Side chains at the interface of a minibinder and a DUF6630 protein

A tryptophan on one of the target's helices is the most distinctive residue of this site, offering a broad aromatic face and a ring NH that can donate a hydrogen bond. The target is a DUF6630 domain-containing protein, possibly one domain of it, and the binder is a 68-residue minibinder. All structures and binding outcomes here are computed predictions, not measurements.

Target sequence: MQWVMTDAFRQDLKQLVALLTNRPDLQWMNEMIDHYQWNDAEHDEFEPAYPVSDEELIAFRQVEIIGDLLQPEFMLQIDWNEGVDQLEAGIEDLLLSNFGVNRASFPNMRHYDNRTTIADERVLGDFNRELKKQGFNLANIISGDDNVWIIVYPTTAHSQVEQLMSQLGAELA

Starting binder: MKKRLRFKLKVLDIDEETGEIKIFFVDNNEEVTVLSEPIKIPGTNLYTARIKYKGKEYIAIFRDPRYL

This is the structural model for those sequences.
């Protein structure tokens, strides 16, 4: 059996979660990470168009596990064709629930017309620039699907987040 | 009480004998039956509730009980 959910992977996930929130009680999340079981039924709907290596399969499973565990508590998953207002609302929820930020500043909605989606190349960058002024980074976890996976974290944690993502087999954009 | 979801709902399928947790998401616009009052997870802004979906009970996790 190809087990992706090793002790090292679980430990890296716990460390990542601890950087994505300043809330003190993570026992419930740590127990969820410790008891997580890969759910083949929810992940076998996709068959690749080509044979994949064991390494590619492991990487795919690592990303899927991150998605199962981090959302909605620590990660926003949003369709690429959603409006910018939905992105703002989701990021506001992450900042409030994990860091207690009540009055986050976001890009002026007048920059975007009603046809602008989060797939617009400037949108995530605009949000990240505003968040950095407030001591936070916004990053996109590459999922390989048509959803955008967003995390937010203190700028001071950026190097640790990048290192943990690399160890977890995930890519940040 | 039946609810039509307005968001993607994270649900846990917990094996009571092993404690293993399987996760899946019920898509928006699907119906669930809410079986319990939402309870806040200590130290978080998240809530849990028991729900029934396609004949089986699960533990749901969500941010705002007003939307369930």
């Amino acid at each position: 059996m190809q087990w992706v959910m090793t002790d090292a992977f679980r430990q890296d996930l716990k460390q990542l979660v601890a950087l994505l929130t300043n809330r003190p009680d993570l026992q419930w999340m740590n127990e969820m990470i410790d008891h997580y079981q890969w759910n083949d039924a929810e992940h076998d709907e996709f068959e690749p168009a080509y044979p994949v290596s064991d390494e590619e399969l492991i990487a795919f499973r690592q990303v899927e596990i991150i998605g199962d565990l981090l959302q909605p508590e620590f990660m926003l998953q949003i369709d690429w064709n959603e409006g910018v207002d939905q992105l703002e609302a989701g990021i506001e929820d992450l900042l409030l629930s994990n860091f207690g930020v009540n009055r986050a500043s976001f890009p002026n909605m007048r920059h975007y017309d009603n046809r602008t989606t989060i797939a617009d190349e400037r949108v995530l960058g605009d949000f990240n620039r505003e968040l950095k002024k407030q001591g936070f980074n916004l990053a996109n976890i590459i999922s390989g699907d048509d959803n955008v996976w967003i995390i937010v974290y203190p700028t001071t944690a950026h190097s640790q987040v990048e290192q943990l993502m690399s160890q977890l087999g995930a890519e940040l954009a | 009480m039946k609810k039509r979801l307005r968001f993607k709902l994270k649900v846990l399928d917990i094996d009571e004998e092993t404690g293993e947790i399987k996760i899946f998401f019920v898509d928006n616009n699907e119906e669930v039956t809410v079986l319990s009052e939402p309870i806040k997870i200590p130290g978080t802004n998240l809530y849990t509730a028991r729900i029934k979906y396609k004949g089986k009970e699960y533990i749901a996790i969500f941010r705002d009980p007003r939307y369930l």

The tryptophan, target W28, initially meets binder loop residues I41, T44 and L46. The binder's third strand runs along target H35, Y36 and Q37, while binder K10 and R63 reach the target loop containing P72 and E73. Each mutant is made from, and compared with, the current lead, initially the starting binder.

I21P replaces a third-strand isoleucine that lies against target M32 and H35 and forms backbone hydrogen bonds with H35 and Q37. The mutant is predicted to be strongly detrimental, with no reliable binding pose. Proline lacks an amide hydrogen and suits strands poorly, so it probably breaks the backbone pairing.

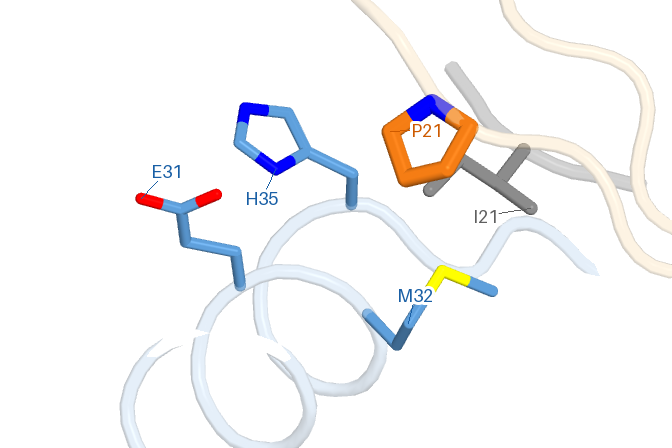
I21P near target E31, M32 and H35, with the old side chain gray, the new one orange and target residues blue. The close-ups each come from a single predicted structure, whose polar contacts are dashed; a bond that most other predictions lack is treated as absent in the text.

R63K alters a loop arginine that hydrogen-bonds to target S97 and the backbone of P72 and E73. As far as predicted binding goes, it is highly beneficial, and becomes the current lead. Lysine keeps the bond to target P72, rests against it and forms a salt bridge with D93, although binder K10 loses its P72 packing and E73 salt bridge. The compact amine may fit between P72 and D93 better than a broad guanidinium.

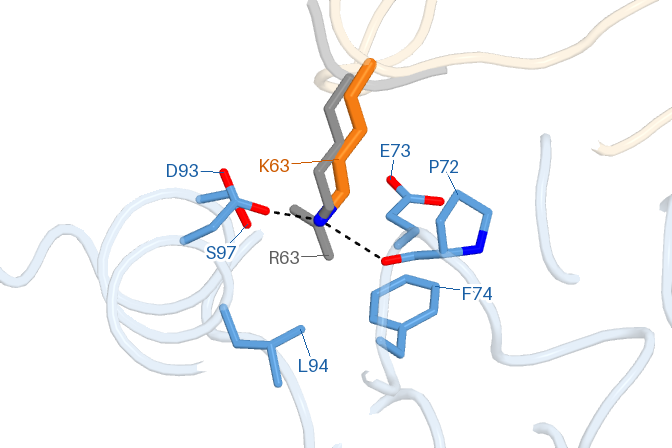
R63K with target P72, E73, D93 and S97.

Y53S and I61K change a tyrosine without steady target contact and an isoleucine touching target W28. Modelled binding deteriorates sharply, leaving no dependable pose. Lysine may sit badly beside the tryptophan, or losing the tyrosine may loosen the binder's fold.

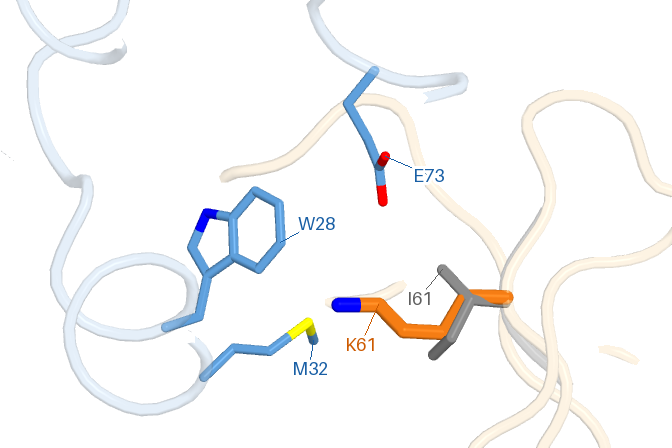
I61K beside target W28, M32 and E73.

L46N changes a leucine lying on target W28 and E73, while K63R replaces the lysine bridging to target D93. The pair is predicted to be very harmful. N46 touches only target E73, and R63 bonds to D93 but no longer to P72. Since arginine also makes the salt bridge here, that bond alone seems not to explain lysine's advantage. The cost of L46N cannot be separated from the reversion.

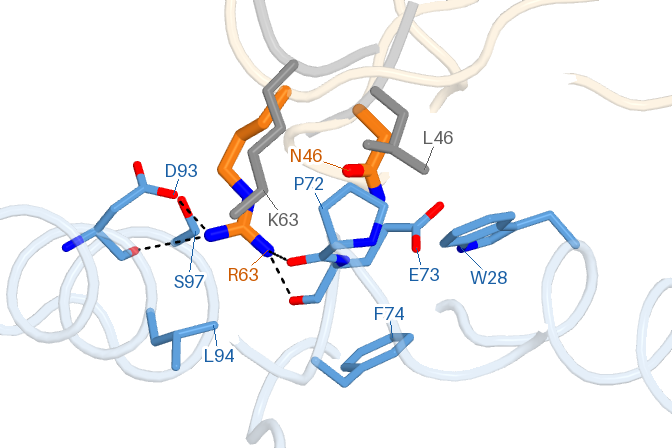
K63R and L46N among target W28, P72, E73 and D93.

K10R and N45S alter a lysine bonded to the backbone of target D68, L69 and Q71, and an asparagine touching target S97. For computed binding the combination is severely detrimental, and no clear pose emerges. Those backbone oxygens may accommodate an amine better than a guanidinium, though N45S could also contribute.

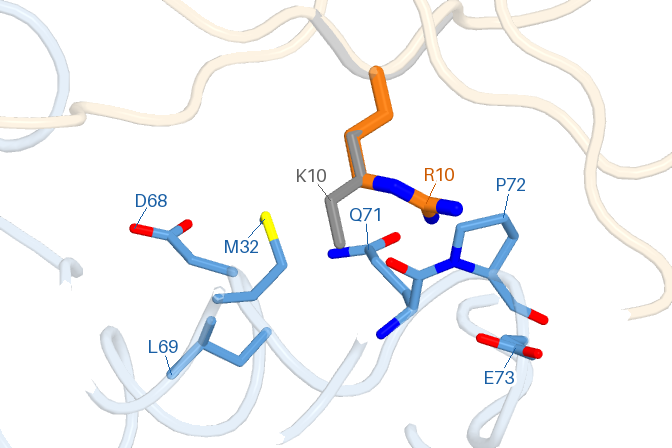
K10R laid onto the earlier pose, with target D68, L69 and Q71.

T44S and T48S each remove a methyl group, the first from a residue against target W28, the second from one without steady target contact. Predicted binding improves, and the mutant becomes the current lead. S44 only grazes target R23, W28 and E73, while binder N45 gains a backbone hydrogen bond to E73. A smaller residue may let the loop settle, but neither mutation is tested alone.

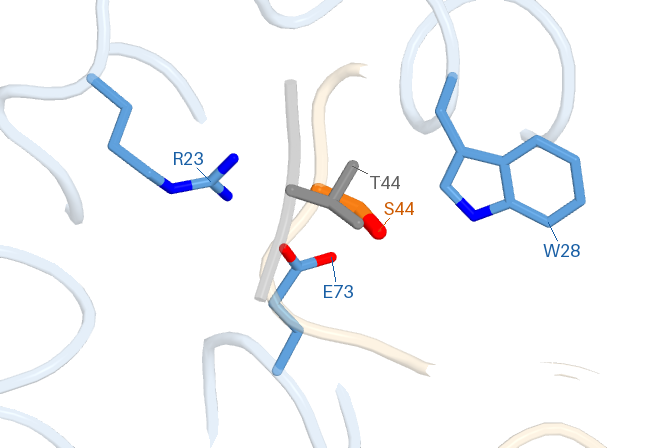
T44S beside target R23, W28 and E73.

I21Y and I23N replace isoleucines that together cover target M32, H35, Y36 and D68. The prediction is strongly unfavorable, with no convincing pose. Tyrosine may be too bulky and asparagine too polar for this largely nonpolar patch.

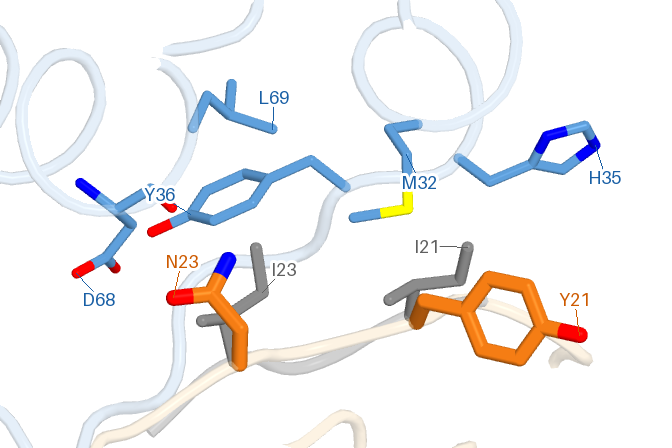
I21Y and I23N laid onto the earlier pose, with target M32, H35, Y36 and D68.

F25L and I41A shrink a phenylalanine resting on target D68 and Q71 and an isoleucine resting on target W28. Where predicted binding is concerned, they do great damage, and no trustworthy pose remains. Lost nonpolar surface at either position could be responsible.

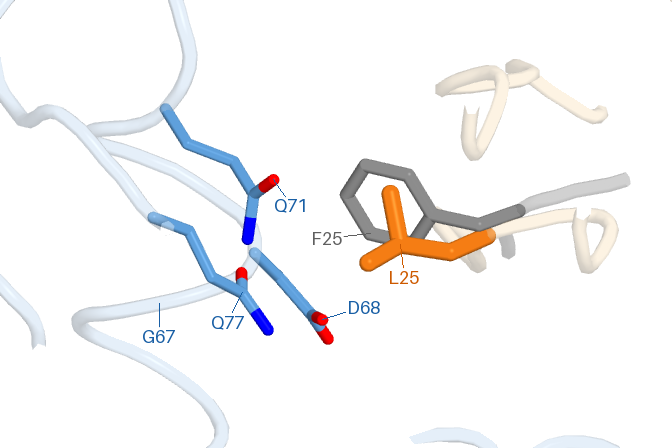
F25L near target G67, D68, Q71 and Q77.

S44N enlarges the serine that brushes target R23, W28 and E73. Computed binding falls steeply. The asparagine skims target R23, D25 and W28, and binder N45 loses its backbone bond to E73. This single mutation suggests that a larger side chain displaces the loop.

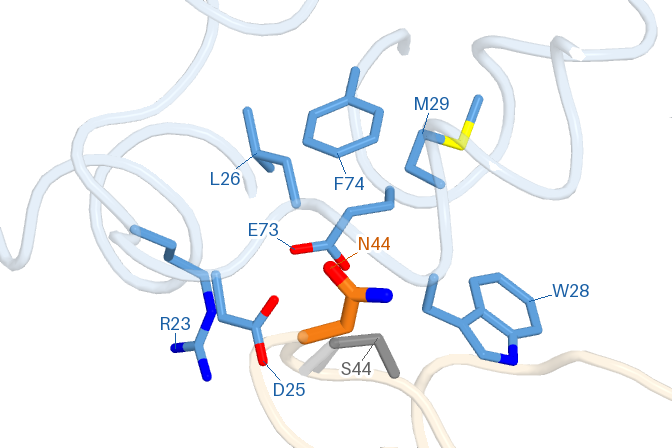
S44N among target R23, D25, W28 and E73.

L46K puts a positive charge on a residue that contacts target E73. It is predicted to be highly detrimental, with no well-defined pose. Despite the nearby acid, the position appears to need leucine's branched, nonpolar shape.

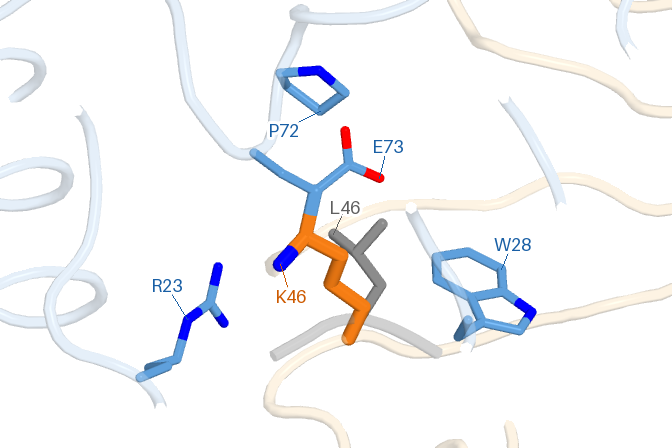
L46K near target R23, W28, P72 and E73.

N45L and L46K change neighbors that both touch target E73, with N45 also bonding to it through its backbone. For modelled binding, the pair is again very costly. The binder shifts, L45 meets target R23 and S97, K46 stays against E73, and binder K63 leaves P72. Although binder K10 regains its E73 salt bridge, N45L evidently fails to rescue L46K.

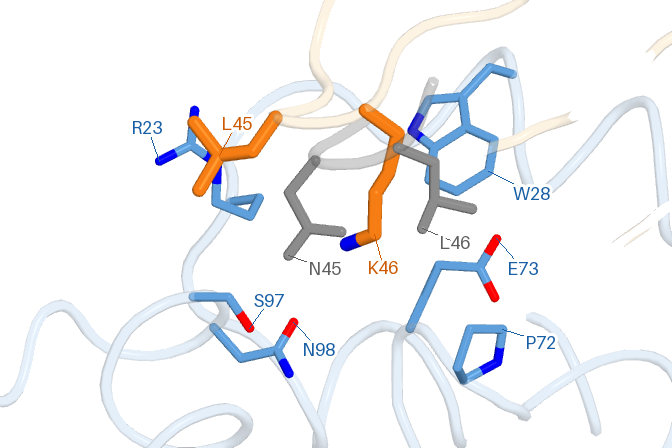
N45L and L46K with target R23, E73 and S97.

P42I and S44I replace loop residues that lightly touch target W28. Predicted binding deteriorates. I42 makes no steady contact, and I44 lies against target W28, E73 and F74, but binder N45 loses its bond to E73 and K63 its packing on D93. Bulk at position 44 again seems to disturb the loop, although losing proline may also matter.

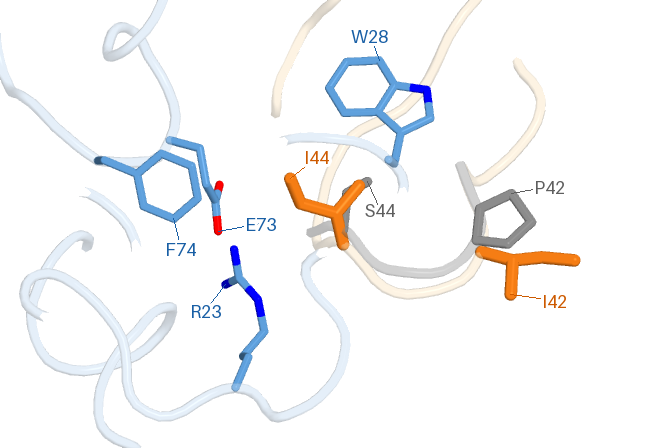
S44I and P42I beside target R23, W28, E73 and F74.

I23K and I41V alter the isoleucine on target M32, Y36 and D68 and the one on target W28. The mutant is predicted to bind far less well and finds no reliable pose. Burying a charge beside target M32 and Y36 is a plausible cause, though the shorter valine may share the blame.

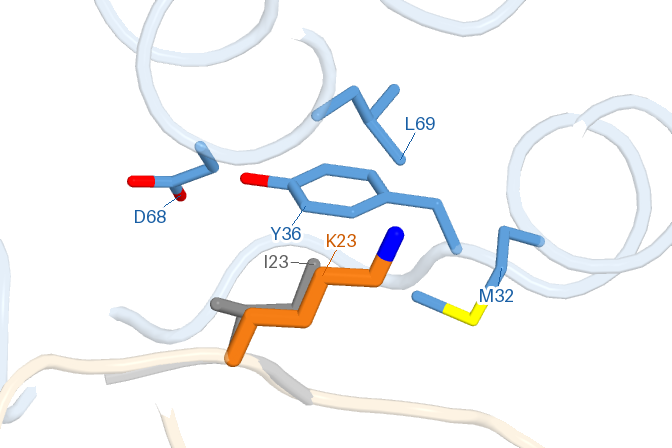
I23K laid onto the earlier pose, with target M32, Y36, D68 and L69.

I61N and Y67D change the sixth-strand isoleucine on target W28 and a tyrosine without steady target contact. As far as computed binding goes, they are beneficial, and give the new current lead. N61 hydrogen-bonds to target W28, while D67 makes no steady contact. Binder S44 gains a bond to target E73, and binder K10 and L46 settle against P72. A short, neutral amide may suit the tryptophan's NH as the earlier lysine could not, but the credit belongs to the pair.

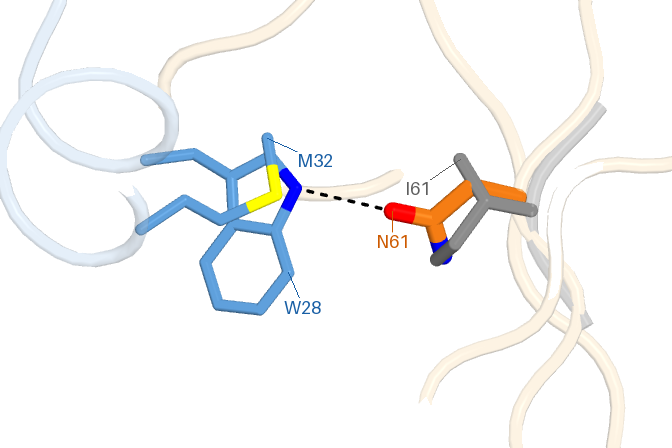
I61N beside target W28 and M32.

F24Y adds a hydroxyl to a ring touching target E42. Predicted binding remains comparable, and the mutation is not kept. The tyrosine contacts target N39 instead, and binder I23 gains a backbone bond to N39, apparently an even exchange.

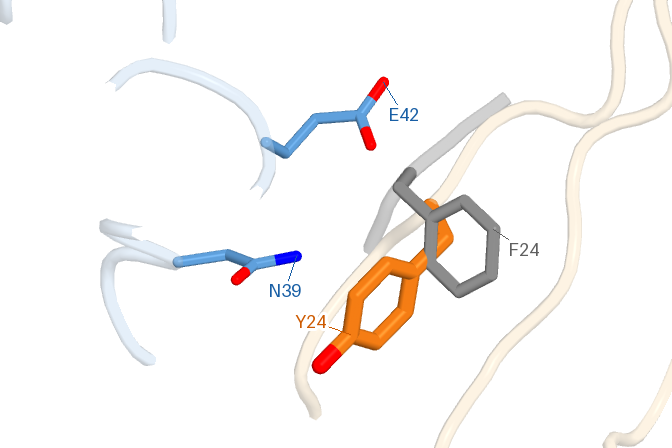
F24Y near target N39 and E42.

E20Y replaces a glutamate hydrogen-bonded to target Q37. The mutation is predicted to be inconsequential and is set aside. Tyrosine lies against target H35 and Q37, so added packing may offset the lost bond.

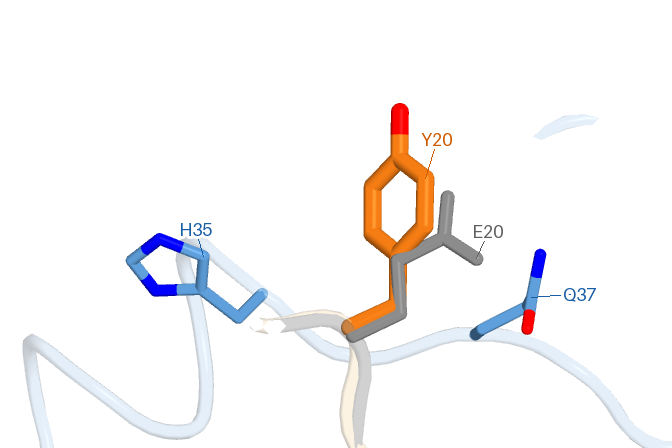
E20Y beside target H35 and Q37.

K10I and L12Q replace the lysine bonded to the backbone of target D68, L69 and Q71, and a leucine on target W28 and M32. For expected binding, they are severely detrimental, leaving no credible pose. Isoleucine cannot supply those hydrogen bonds and glutamine brings polarity to a greasy contact, so either could account for the result.

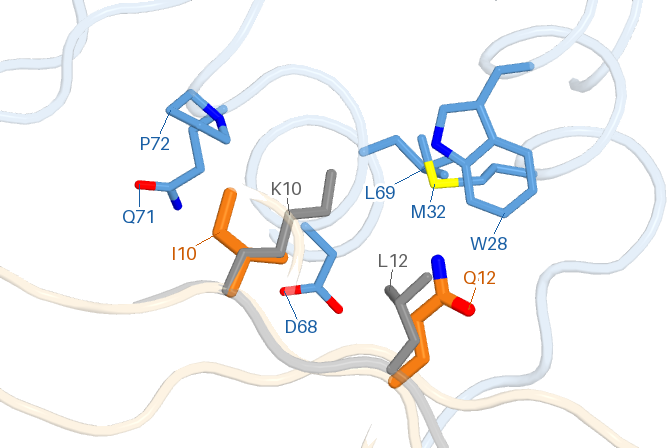
K10I and L12Q laid onto the earlier pose, with target W28, M32, D68, L69 and Q71.

The best design carries T44S, T48S, I61N, R63K and Y67D. It is predicted to bind far better than the starting binder, with a confidently modelled interface.

Final binder: MKKRLRFKLKVLDIDEETGEIKIFFVDNNEEVTVLSEPIKIPGSNLYSARIKYKGKEYIANFKDPRDL

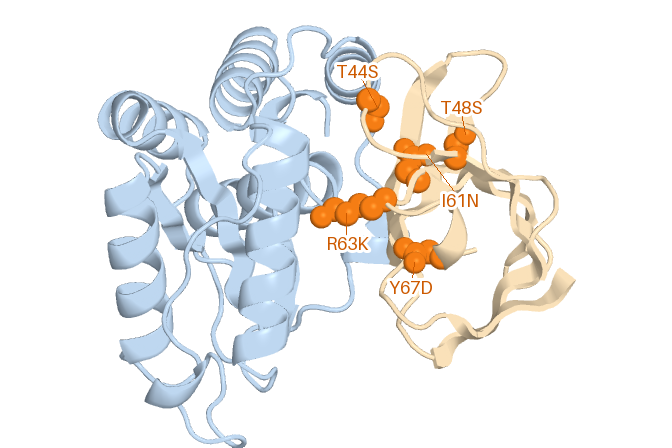
The final complex, with the target pale blue, the binder pale orange and side chains that differ from the start as orange spheres.

The predictions favor a binder whose third strand pairs with the backbone of target H35 and Q37, with nonpolar L12, I21, I23, F25 and I41 covering the target surface around W28, M32, Y36 and D68. They favor lysine at binder position 10, facing the target backbone at D68, L69 and Q71, and at 63, between target P72 and D93. The binder loop beside target E73 does best with a small serine at 44, asparagine at 45 and leucine at 46, while asparagine at 61 offers target W28 a hydrogen bond. Many of these preferences rest on paired mutations and remain tentative. Binder positions 20 and 24 tolerate tyrosine. The clearest things to avoid, on these predictions, are proline at 21, lysine at 46, arginine at 63 and a larger side chain at 44.